Reshaping a nanobody against barrier-to-autointegration factor

The starting design is a nanobody that lies across a largely helical face of barrier-to-autointegration factor, a small DNA-binding protein. All structures and outcomes here are computed rather than measured, so real binding may differ.

The target sequence: MTTSQKHRDFVAEPMGEKPVGSLVGIGEVLGKKLEERGFDNAYVVLGQFLVLKKDEDLFREWLKDTCGANAKQSRDCFGCLREWCDAFL

The starting nanobody: EVQLVESGGGVVQPGGSLRLSCAASGFTFSDALESWVRQAPGKGPEWVSRINTRTGKIYYADSVKGRFTISRDNSKNTLYLQMNSLRPEDTALYYCARWNPGEEVSFSSSQGTLVTVSS

A model of the two together, with the target as the first chain:
């Protein structure tokens, strides 16, 4: 399986003010849970990723604990943030 | 280059208070996301609080609501965390972080200041 259109769209441009649901693996259910904890934009989640030093295990565990992401969802979210950072930072 | 320098950590008894400061130098952006994060020994990091300097919105982790207060002094470009009613479980290395949204994203974080709450 190749990367999704959502993944390609996310990594193709600067993050701006995109909603948290633009992150790969984050749909309506997880997005709402993140918003309830103050993570209402993708760039807020980017901040978390960066303070965790881009560490895969730490970030994915935090995402699971915060919004209930499963293994695929947390892997996809980590991956799009890592690739975005590689392209723009 | 943006540098963040934190201070105010130390050893305090349960029920005590500490105020952490995080002074920023080298940037002039008026809008940023600024946050406090902590990492206890042997545990994952925990997002403590965040302020959006453009909108004024403030958020707290449930574990600290009512006890911790985030604020900033724009004239000193300094972020604060007032920690009251401290508990042993608040023991951690506390970091501050700052970044701006937009096309020219910049991100900085501090090295951390240790807060130890012990009887």
């Amino acid at each position: 399986m190749t990367t999704s259109q959502k993944h390609r769209d996310f990594v193709a441009e600067p993050m701006g003010e995109k909603p948290v649901g633009s992150l790969v693996g984050i749909g309506e259910v997880l997005g709402k849970k993140l918003e309830e904890r103050g993570f209402d934009n993708a760039y807020v989640v980017l901040g978390q990723f960066l303070v965790l030093k881009k560490d895969e295990d730490l970030f994915r565990e935090w995402l699971k604990d915060t919004c209930g992401a499963n293994a695929k969802q947390s892997r996809d979210c980590f991956g799009c943030l890592r690739e975005w950072c590689d392209a723009f930072l | 280059e943006v540098q963040l320098v934190e201070s105010g950590g130390g050893v305090v008894q349960p029920g005590g208070s500490l105020r952490l400061s995080c002074a920023a130098s080298g940037f002039t952006f008026s809008d940023a996301l600024e946050s406090w994060v902590r990492q206890a020994p042997g545990k994952g990091p925990e997002w403590v609080s965040r302020i959006n300097t453009r909108t004024g919105k403030i958020y707290y982790a449930d574990s600290v609501k009512g006890r911790f207060t985030i604020s900033r002094d724009n004239s000193k470009n300094t972020l604060y965390l007032q920690m009251n009613s401290l508990r042993p479980e608040d023991t951690a290395l506390y970091y501050c972080a700052r970044w701006n949204p937009g096309e020219e994203v910049s991100f900085s974080s501090s090295q951390g200041t240790l807060v130890t709450v012990s009887s």

Residues are numbered sequentially along each chain, not by an antibody scheme. The binder's Leu33, Trp99 and Pro101 gather around target Tyr43, while its Val37, Pro45 and Phe107 cover a hydrophobic patch of target Leu50, Val51, Leu52 and Leu58. Binder Trp47, Arg50 and Tyr59 meet the target loop carrying Gly38 and Phe39. Farther out, binder Arg54 pairs with target Glu17, and binder Val105 touches target Leu89. Each variant is made from the best design so far, called the parent, and compared with it.

Binder Tyr59 rests against target Gly38. Does mutating tyrosine 59 to serine strengthen, weaken or preserve binding? It strengthens it, by this prediction, and the variant becomes the parent. Ser59 hydrogen bonds to the backbone of target Arg37, and the nanobody shifts. Its Trp47 and Arg50 gain hydrogen bonds to target Gln48 and its Asp62 forms a salt bridge with Arg37, though its Leu33 leaves target Val44. The smaller side chain probably lets these polar groups settle together.

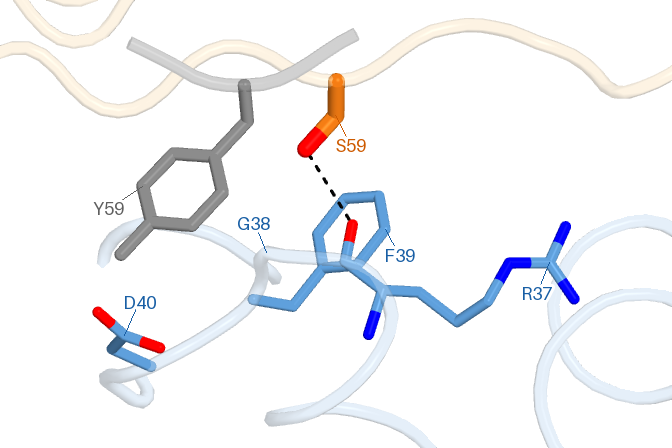
Tyrosine 59 to serine beside target Arg37 and Gly38, with the old side chain gray, the new one orange and target residues blue. The close-ups each come from a single predicted structure, whose polar contacts are dashed; the description keeps to bonds found in a majority of the models.

Binder Leu33 touches target Tyr43, and binder Phe107 covers target Leu50, Val51 and Lys53. Does changing leucine 33 to tyrosine and phenylalanine 107 to leucine loosen the hold? Yes, the predicted hold is greatly reduced, and the parent stays. The variant cannot be placed reliably, so no contacts show which mutation is responsible.

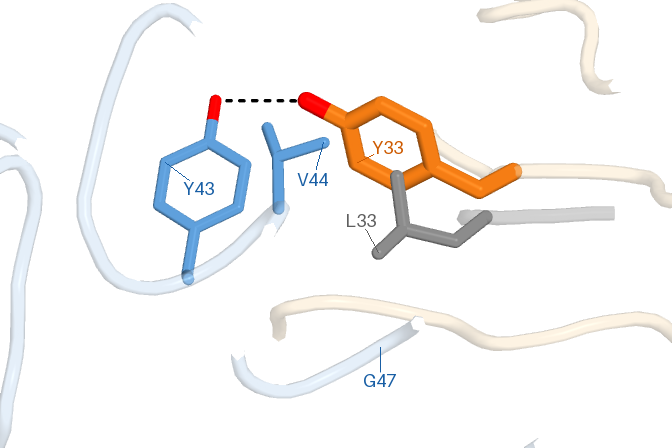
Leucine 33 to tyrosine near target Tyr43, Val44 and Gly47.

Binder Thr55 only grazes target Tyr43, while Phe107 sits on the hydrophobic patch. Should threonine 55 to phenylalanine with phenylalanine 107 to methionine be a priority to make? No, predicted binding falls sharply. No dependable arrangement emerges, leaving both added bulk at 55 and the lost ring at 107 as possible causes.

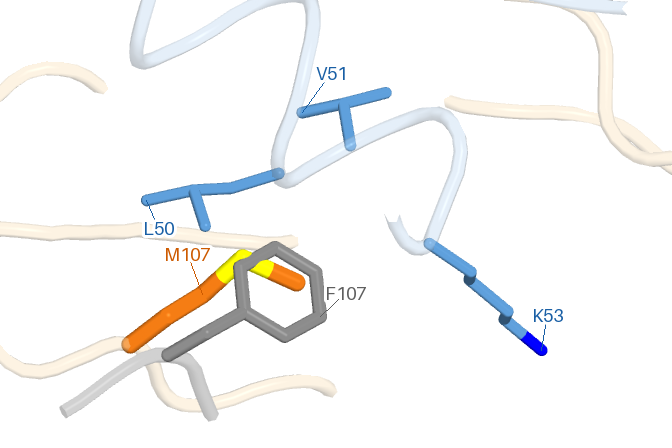
Phenylalanine 107 to methionine beside target Leu50, Val51 and Lys53.

What is the best estimate for leucine 33 to tryptophan alone, at the contact with target Tyr43? Binding is predicted to weaken greatly. The complex is too uncertain to read, but with a single mutation the inference is simpler: this position probably lacks room for a double ring.

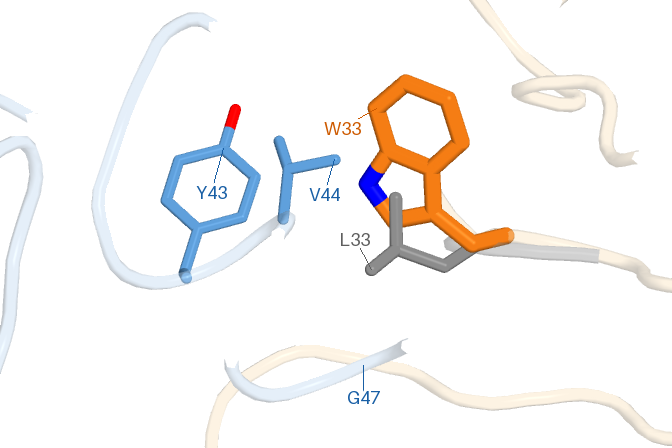
Leucine 33 to tryptophan near target Tyr43, Val44 and Gly47.

Binder Glu104 has no consistent partner on the target. Does glutamate 104 to glycine reduce the hold? Yes, the modelled hold is reduced, and the binder's placement becomes uncertain. Contacts do not explain this, although glycine's flexibility might unsettle the loop that carries binder Trp99 and Phe107.

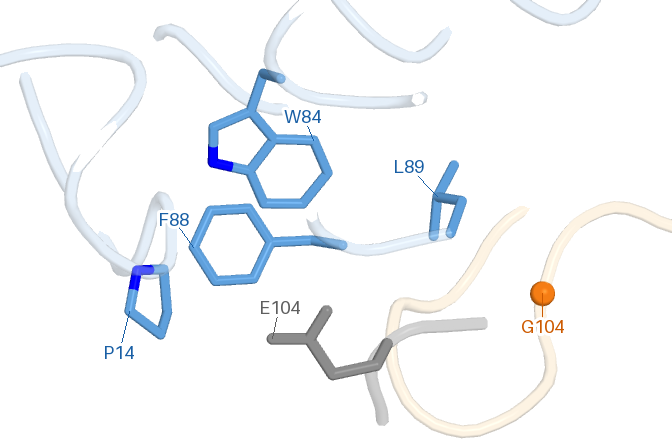
Glutamate 104 to glycine, overlaid on the parent's pose, with target Trp84, Phe88 and Leu89.

Binder Ser59 bonds to the backbone of target Arg37, while Glu104 has no steady partner. Is serine 59 to tyrosine plus glutamate 104 to glycine worth prioritizing? No, expected binding falls, and the parent keeps both residues. There is no trustworthy structure to inspect, but the result agrees with the earlier single mutations at these positions.

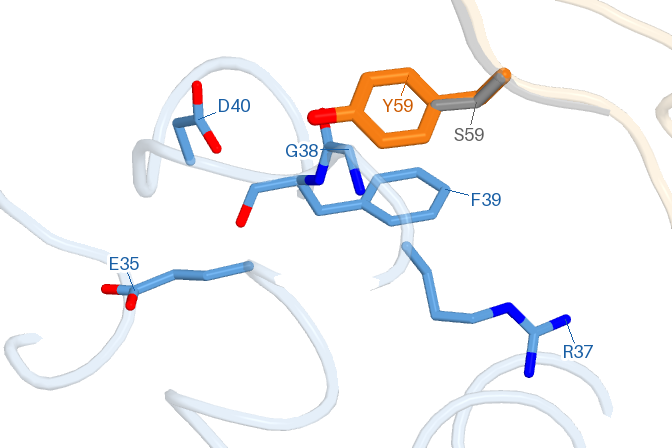
Serine 59 to tyrosine, overlaid on the parent's pose, near target Arg37, Gly38 and Phe39.

Binder Thr55 skims target Tyr43, and binder Trp99 spreads over target Tyr43, Leu46, Gly47 and Leu50. Does threonine 55 to asparagine with tryptophan 99 to leucine strengthen, weaken or preserve binding? It strengthens it greatly, by this prediction, and both mutations join Ser59 in the new parent. Leu99 nestles against target Leu46 and Leu50, while Asn55 only brushes target Asp40. Binder Leu33 regains target Val44 and binder Val105 reaches target Trp84, though Ser59 loses its hydrogen bond. Leucine may fit the helix more snugly than tryptophan, but the two mutations cannot be credited separately.

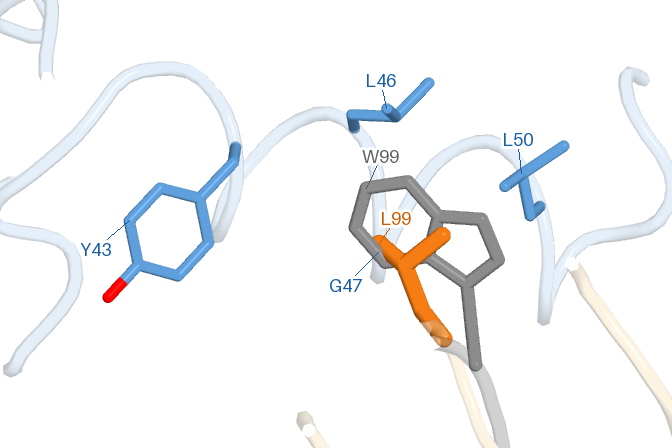
Tryptophan 99 to leucine among target Tyr43, Leu46, Gly47 and Leu50.

In this parent, Leu33 touches target Tyr43 and Val44, and Pro101 also leans on Tyr43. Does leucine 33 to tyrosine with proline 101 to leucine loosen the grip? Yes, the predicted grip is far weaker. Leu101 still meets Tyr43, but Tyr33 lies farther along the target helix, on Val44, Gly47 and Val51, and binder Arg50 loses its hydrogen bond to target Gln48. The larger ring may disturb that polar pairing.

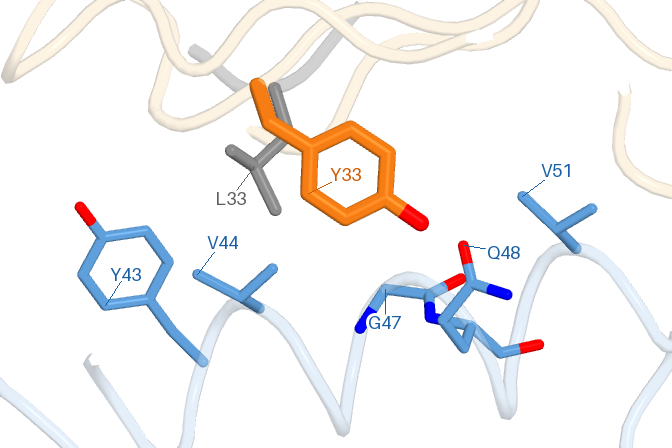
Leucine 33 to tyrosine beside target Val44, Gly47, Gln48 and Val51.

Binder Pro101 contacts target Tyr43, and binder Phe107 covers target Leu50 and Val51. Should proline 101 to asparagine with phenylalanine 107 to leucine go to the front of the queue? No, computed binding drops steeply. Asn101 stays on Tyr43, which binder Leu99 now also engages, but Leu107 misses Val51. Hydrogen bonds from binder Trp47, Arg50 and Asn52 to target Gln48, Gly38 and Tyr43, respectively, disappear. A looser loop and thinner hydrophobic cover could both contribute.

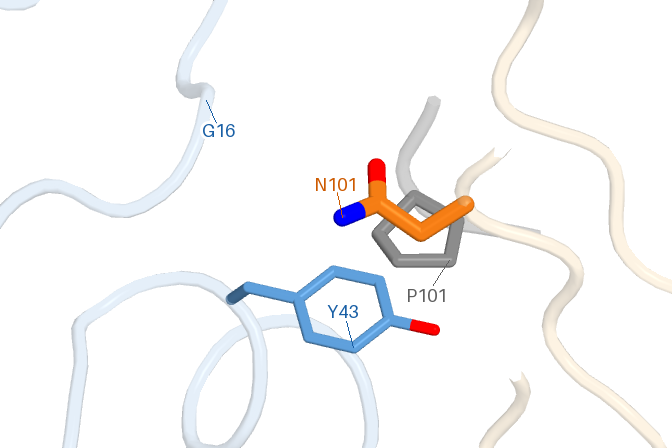
Proline 101 to asparagine near target Gly16 and Tyr43.

Binder Ser106 just reaches target Leu89, next to Phe107 on the hydrophobic patch. Which way do serine 106 to leucine and phenylalanine 107 to aspartate move binding? They weaken it greatly, by this prediction. Leu106 picks up target Leu50, but Asp107 finds no lasting partner, and binder Leu99 and Val105 lose target Leu46 and Trp84, respectively. A short, charged side chain is probably a poor substitute for a ring on this nonpolar surface.

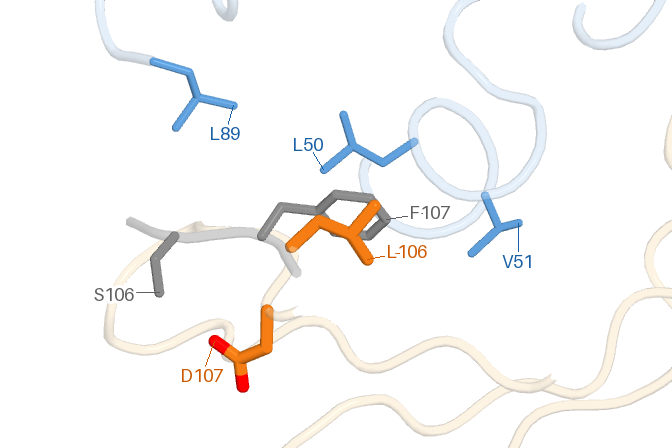
Serine 106 to leucine and phenylalanine 107 to aspartate, with target Leu50, Val51 and Leu89.

Binder Ser59 now only brushes target Arg37 and Gly38, while Phe107 lies on target Leu50 and Val51. Does serine 59 to asparagine with phenylalanine 107 to tryptophan reduce the hold? No, the predicted hold is about the same, and the parent stays. Both new residues keep their predecessors' partners. Elsewhere some contacts trade off, with binder Lys57 settling against target Asp40 and binder Trp47 losing its bond to target Gln48. Position 107 seems to accept another large aromatic.

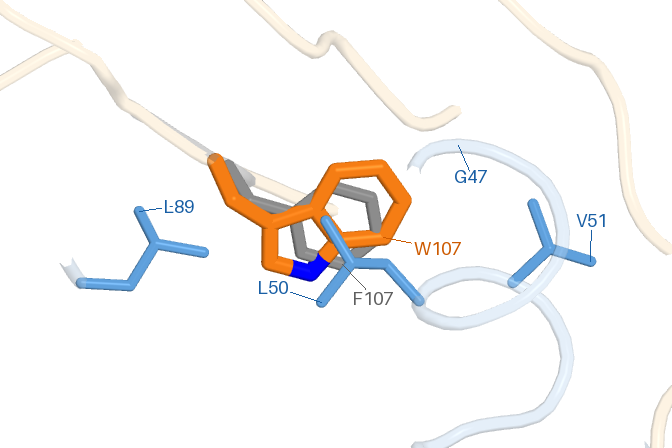
Phenylalanine 107 to tryptophan beside target Gly47, Leu50 and Val51.

Binder Asn52 hydrogen bonds to target Tyr43, and binder Val105 touches target Trp84 and Leu89. Does asparagine 52 to alanine with valine 105 to aspartate deserve priority? No, predicted binding falls a long way. Ala52 loses touch with the target and Asp105 keeps only Leu89, although binder Ser59 regains its bond to target Arg37. The missing Tyr43 bond and a charge beside hydrophobic residues may each carry a cost.

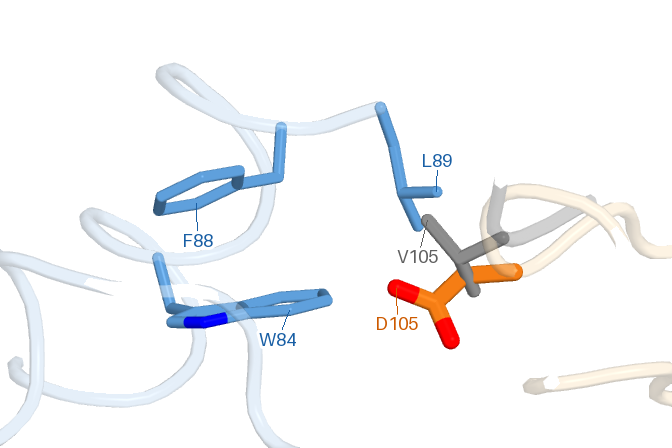
Valine 105 to aspartate near target Trp84, Phe88 and Leu89.

Binder Leu99 meets target Leu46 and Leu50, and binder Phe107 spans Leu50 and Val51. Do leucine 99 to valine and phenylalanine 107 to valine strengthen, weaken or preserve binding? They weaken it, by this prediction. Val99 touches target Gly47 instead, Val107 keeps only Leu50, and binder Val37 also loses Val51. Valine is hydrophobic, but apparently too short to cover the same ground.

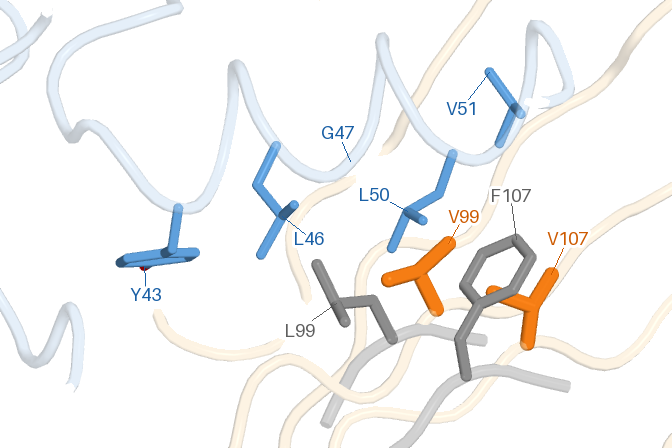
Leucine 99 to valine and phenylalanine 107 to valine, with target Leu46, Gly47, Leu50 and Val51.

Does leucine 99 to arginine, at the contact with target Leu46 and Leu50, loosen the binder's hold? Yes, the expected hold is much reduced. No reliable complex is predicted, plausibly because burying a charge against leucines strips away its water and offers nothing in return.

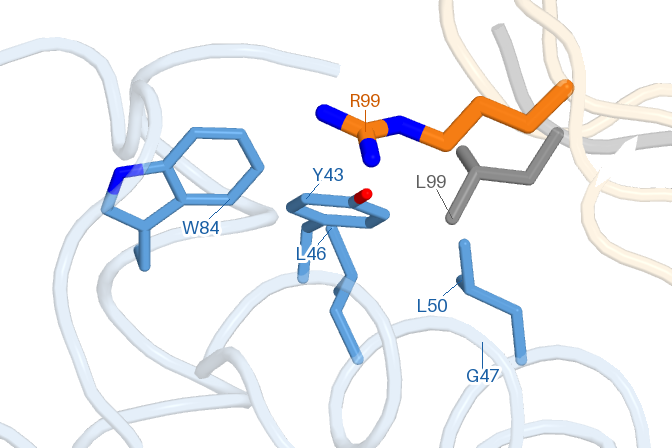
Leucine 99 to arginine, overlaid on the parent's pose, near target Leu46, Leu50 and Trp84.

Should valine 105 to aspartate alone, at the contact with target Trp84 and Leu89, be prioritized? No, predicted binding falls. Asp105 makes no consistent contact, which suggests that this corner prefers a nonpolar side chain. The loss is milder than when alanine 52 accompanies it, so binder Asn52 probably contributes too.

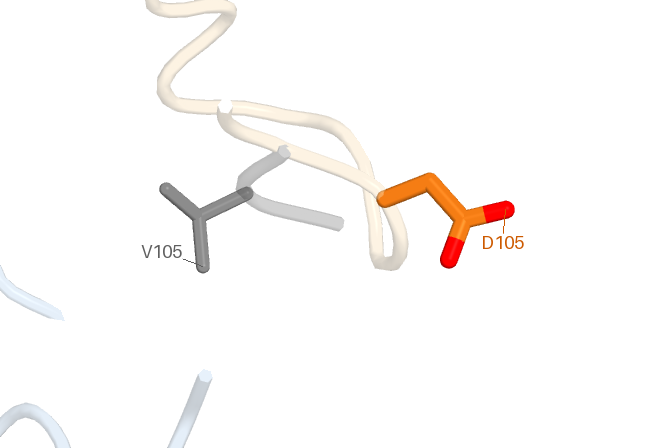
Valine 105 to aspartate, with the parent overlaid on the variant's pose and no target residue near enough to draw.

Binder Arg50 lies against target Phe39 and Val44 and hydrogen bonds to Gln48 and the Gly38 backbone, while binder Pro101 meets target Tyr43. What is the estimate for arginine 50 to lysine with proline 101 to valine? Binding is predicted to weaken. Val101 still touches Tyr43, and Lys50 keeps the packing but not the hydrogen bonds. Lysine's single amino group probably cannot bridge sites as arginine's forked tip does, though the lost proline may also matter.

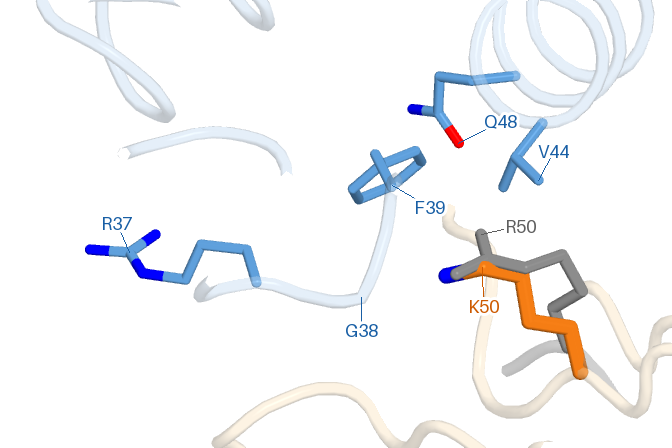
Arginine 50 to lysine among target Gly38, Phe39, Val44 and Gln48.

Binder Ser59 grazes target Arg37 and Gly38, and binder Leu99 sits on target Leu46 and Leu50. Does reverting serine 59 to tyrosine and leucine 99 to tryptophan reduce the hold? Yes, the modelled hold is far weaker. Tyr59 presses on Arg37 and Gly38, and Trp99 on Leu46 and Gly47, but binder Trp47 and Arg50 lose their bonds to target Gln48. Asn55 is still present, so it seems insufficient to sustain the parent's advantage.

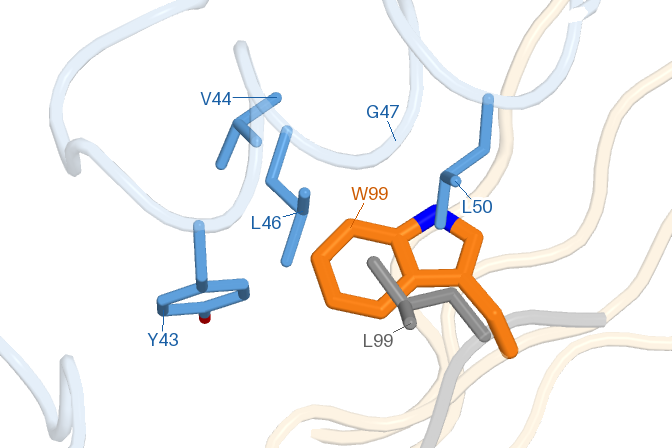
Leucine 99 to tryptophan beside target Tyr43, Leu46, Gly47 and Leu50.

Together, binder Leu99 and Phe107 cover target Leu46, Leu50 and Val51. Is leucine 99 to valine with phenylalanine 107 to glycine one to prioritize? No, computed binding falls sharply. Val99 reaches only Leu50, Gly107 has no side chain to offer, and binder Pro45 leaves target Leu52 and Lys53. The drop exceeds that with valine at both positions, suggesting that even partial cover from 107 helps.

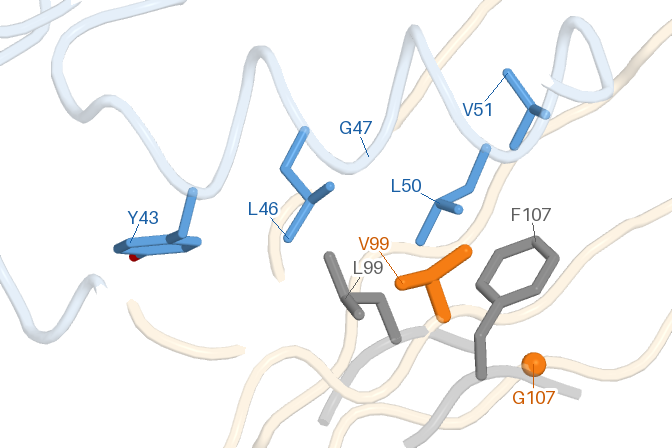
Leucine 99 to valine and phenylalanine 107 to glycine, with target Leu46, Leu50 and Val51.

Binder Leu33 rests on target Tyr43 and Val44, and binder Ser59 skims target Arg37 and Gly38. Do leucine 33 to phenylalanine and serine 59 to arginine strengthen, weaken or preserve binding? They weaken it greatly, by this prediction. The binder has no convincing placement, so crowding at 33 and charge repulsion from target Arg37 remain conjectures.

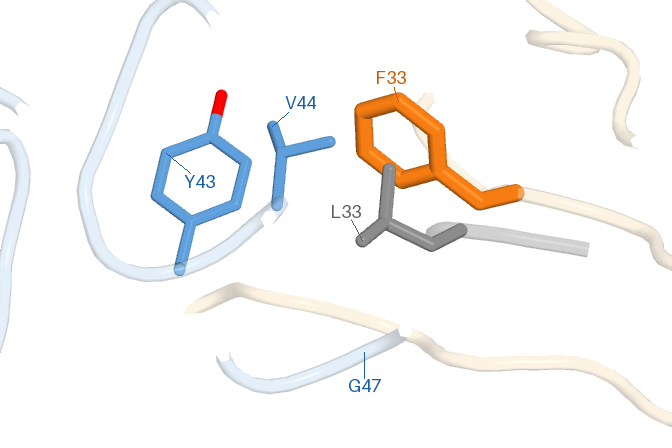
Leucine 33 to phenylalanine near target Tyr43, Val44 and Gly47.

The best design overall carries tyrosine 59 to serine, threonine 55 to asparagine and tryptophan 99 to leucine. It is predicted to bind far better than the start, with a confidently modelled interface.

Its sequence: EVQLVESGGGVVQPGGSLRLSCAASGFTFSDALESWVRQAPGKGPEWVSRINTRNGKISYADSVKGRFTISRDNSKNTLYLQMNSLRPEDTALYYCARLNPGEEVSFSSSQGTLVTVSS

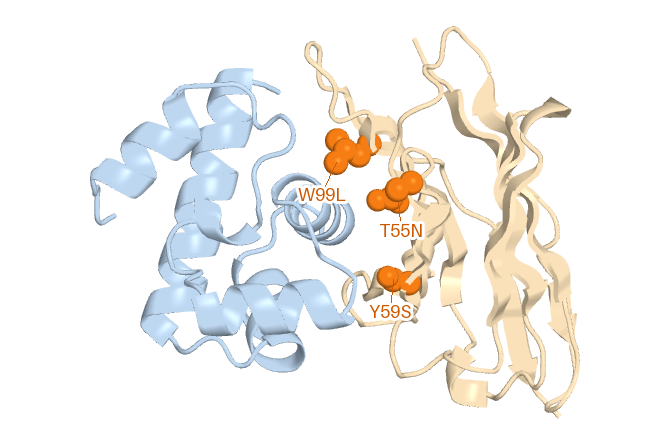
The whole final complex, with the target pale blue, the binder pale orange and the Asn55, Ser59 and Leu99 side chains as orange spheres.

The predictions favor a binder whose hydrophobic side chains are sized to the target's helix. That means leucine at 99 against target Leu46 and Leu50, a large aromatic at 107 over Leu50 and Val51, and leucine at 33 against Tyr43 and Val44. Binder Val37 and Pro45 extend this cover, Pro101 rests on target Tyr43, and a nonpolar residue at 105 meets target Trp84 and Leu89.

Around that core, they favor polar partners: binder Trp47 and Arg50 bonding to target Gln48, binder Asn52 to target Tyr43, and binder Arg54, Lys57 and Asp62 pairing with target Glu17, Asp40 and Arg37, respectively. A small polar residue at 59 seems to help mainly by leaving room, since its own hydrogen bond is absent from the best design. The predictions argue against aromatics at 33, charges at 99 or 105, glycine at 104 and smaller or charged residues at 107, although the evidence at 107 comes entirely from paired mutations.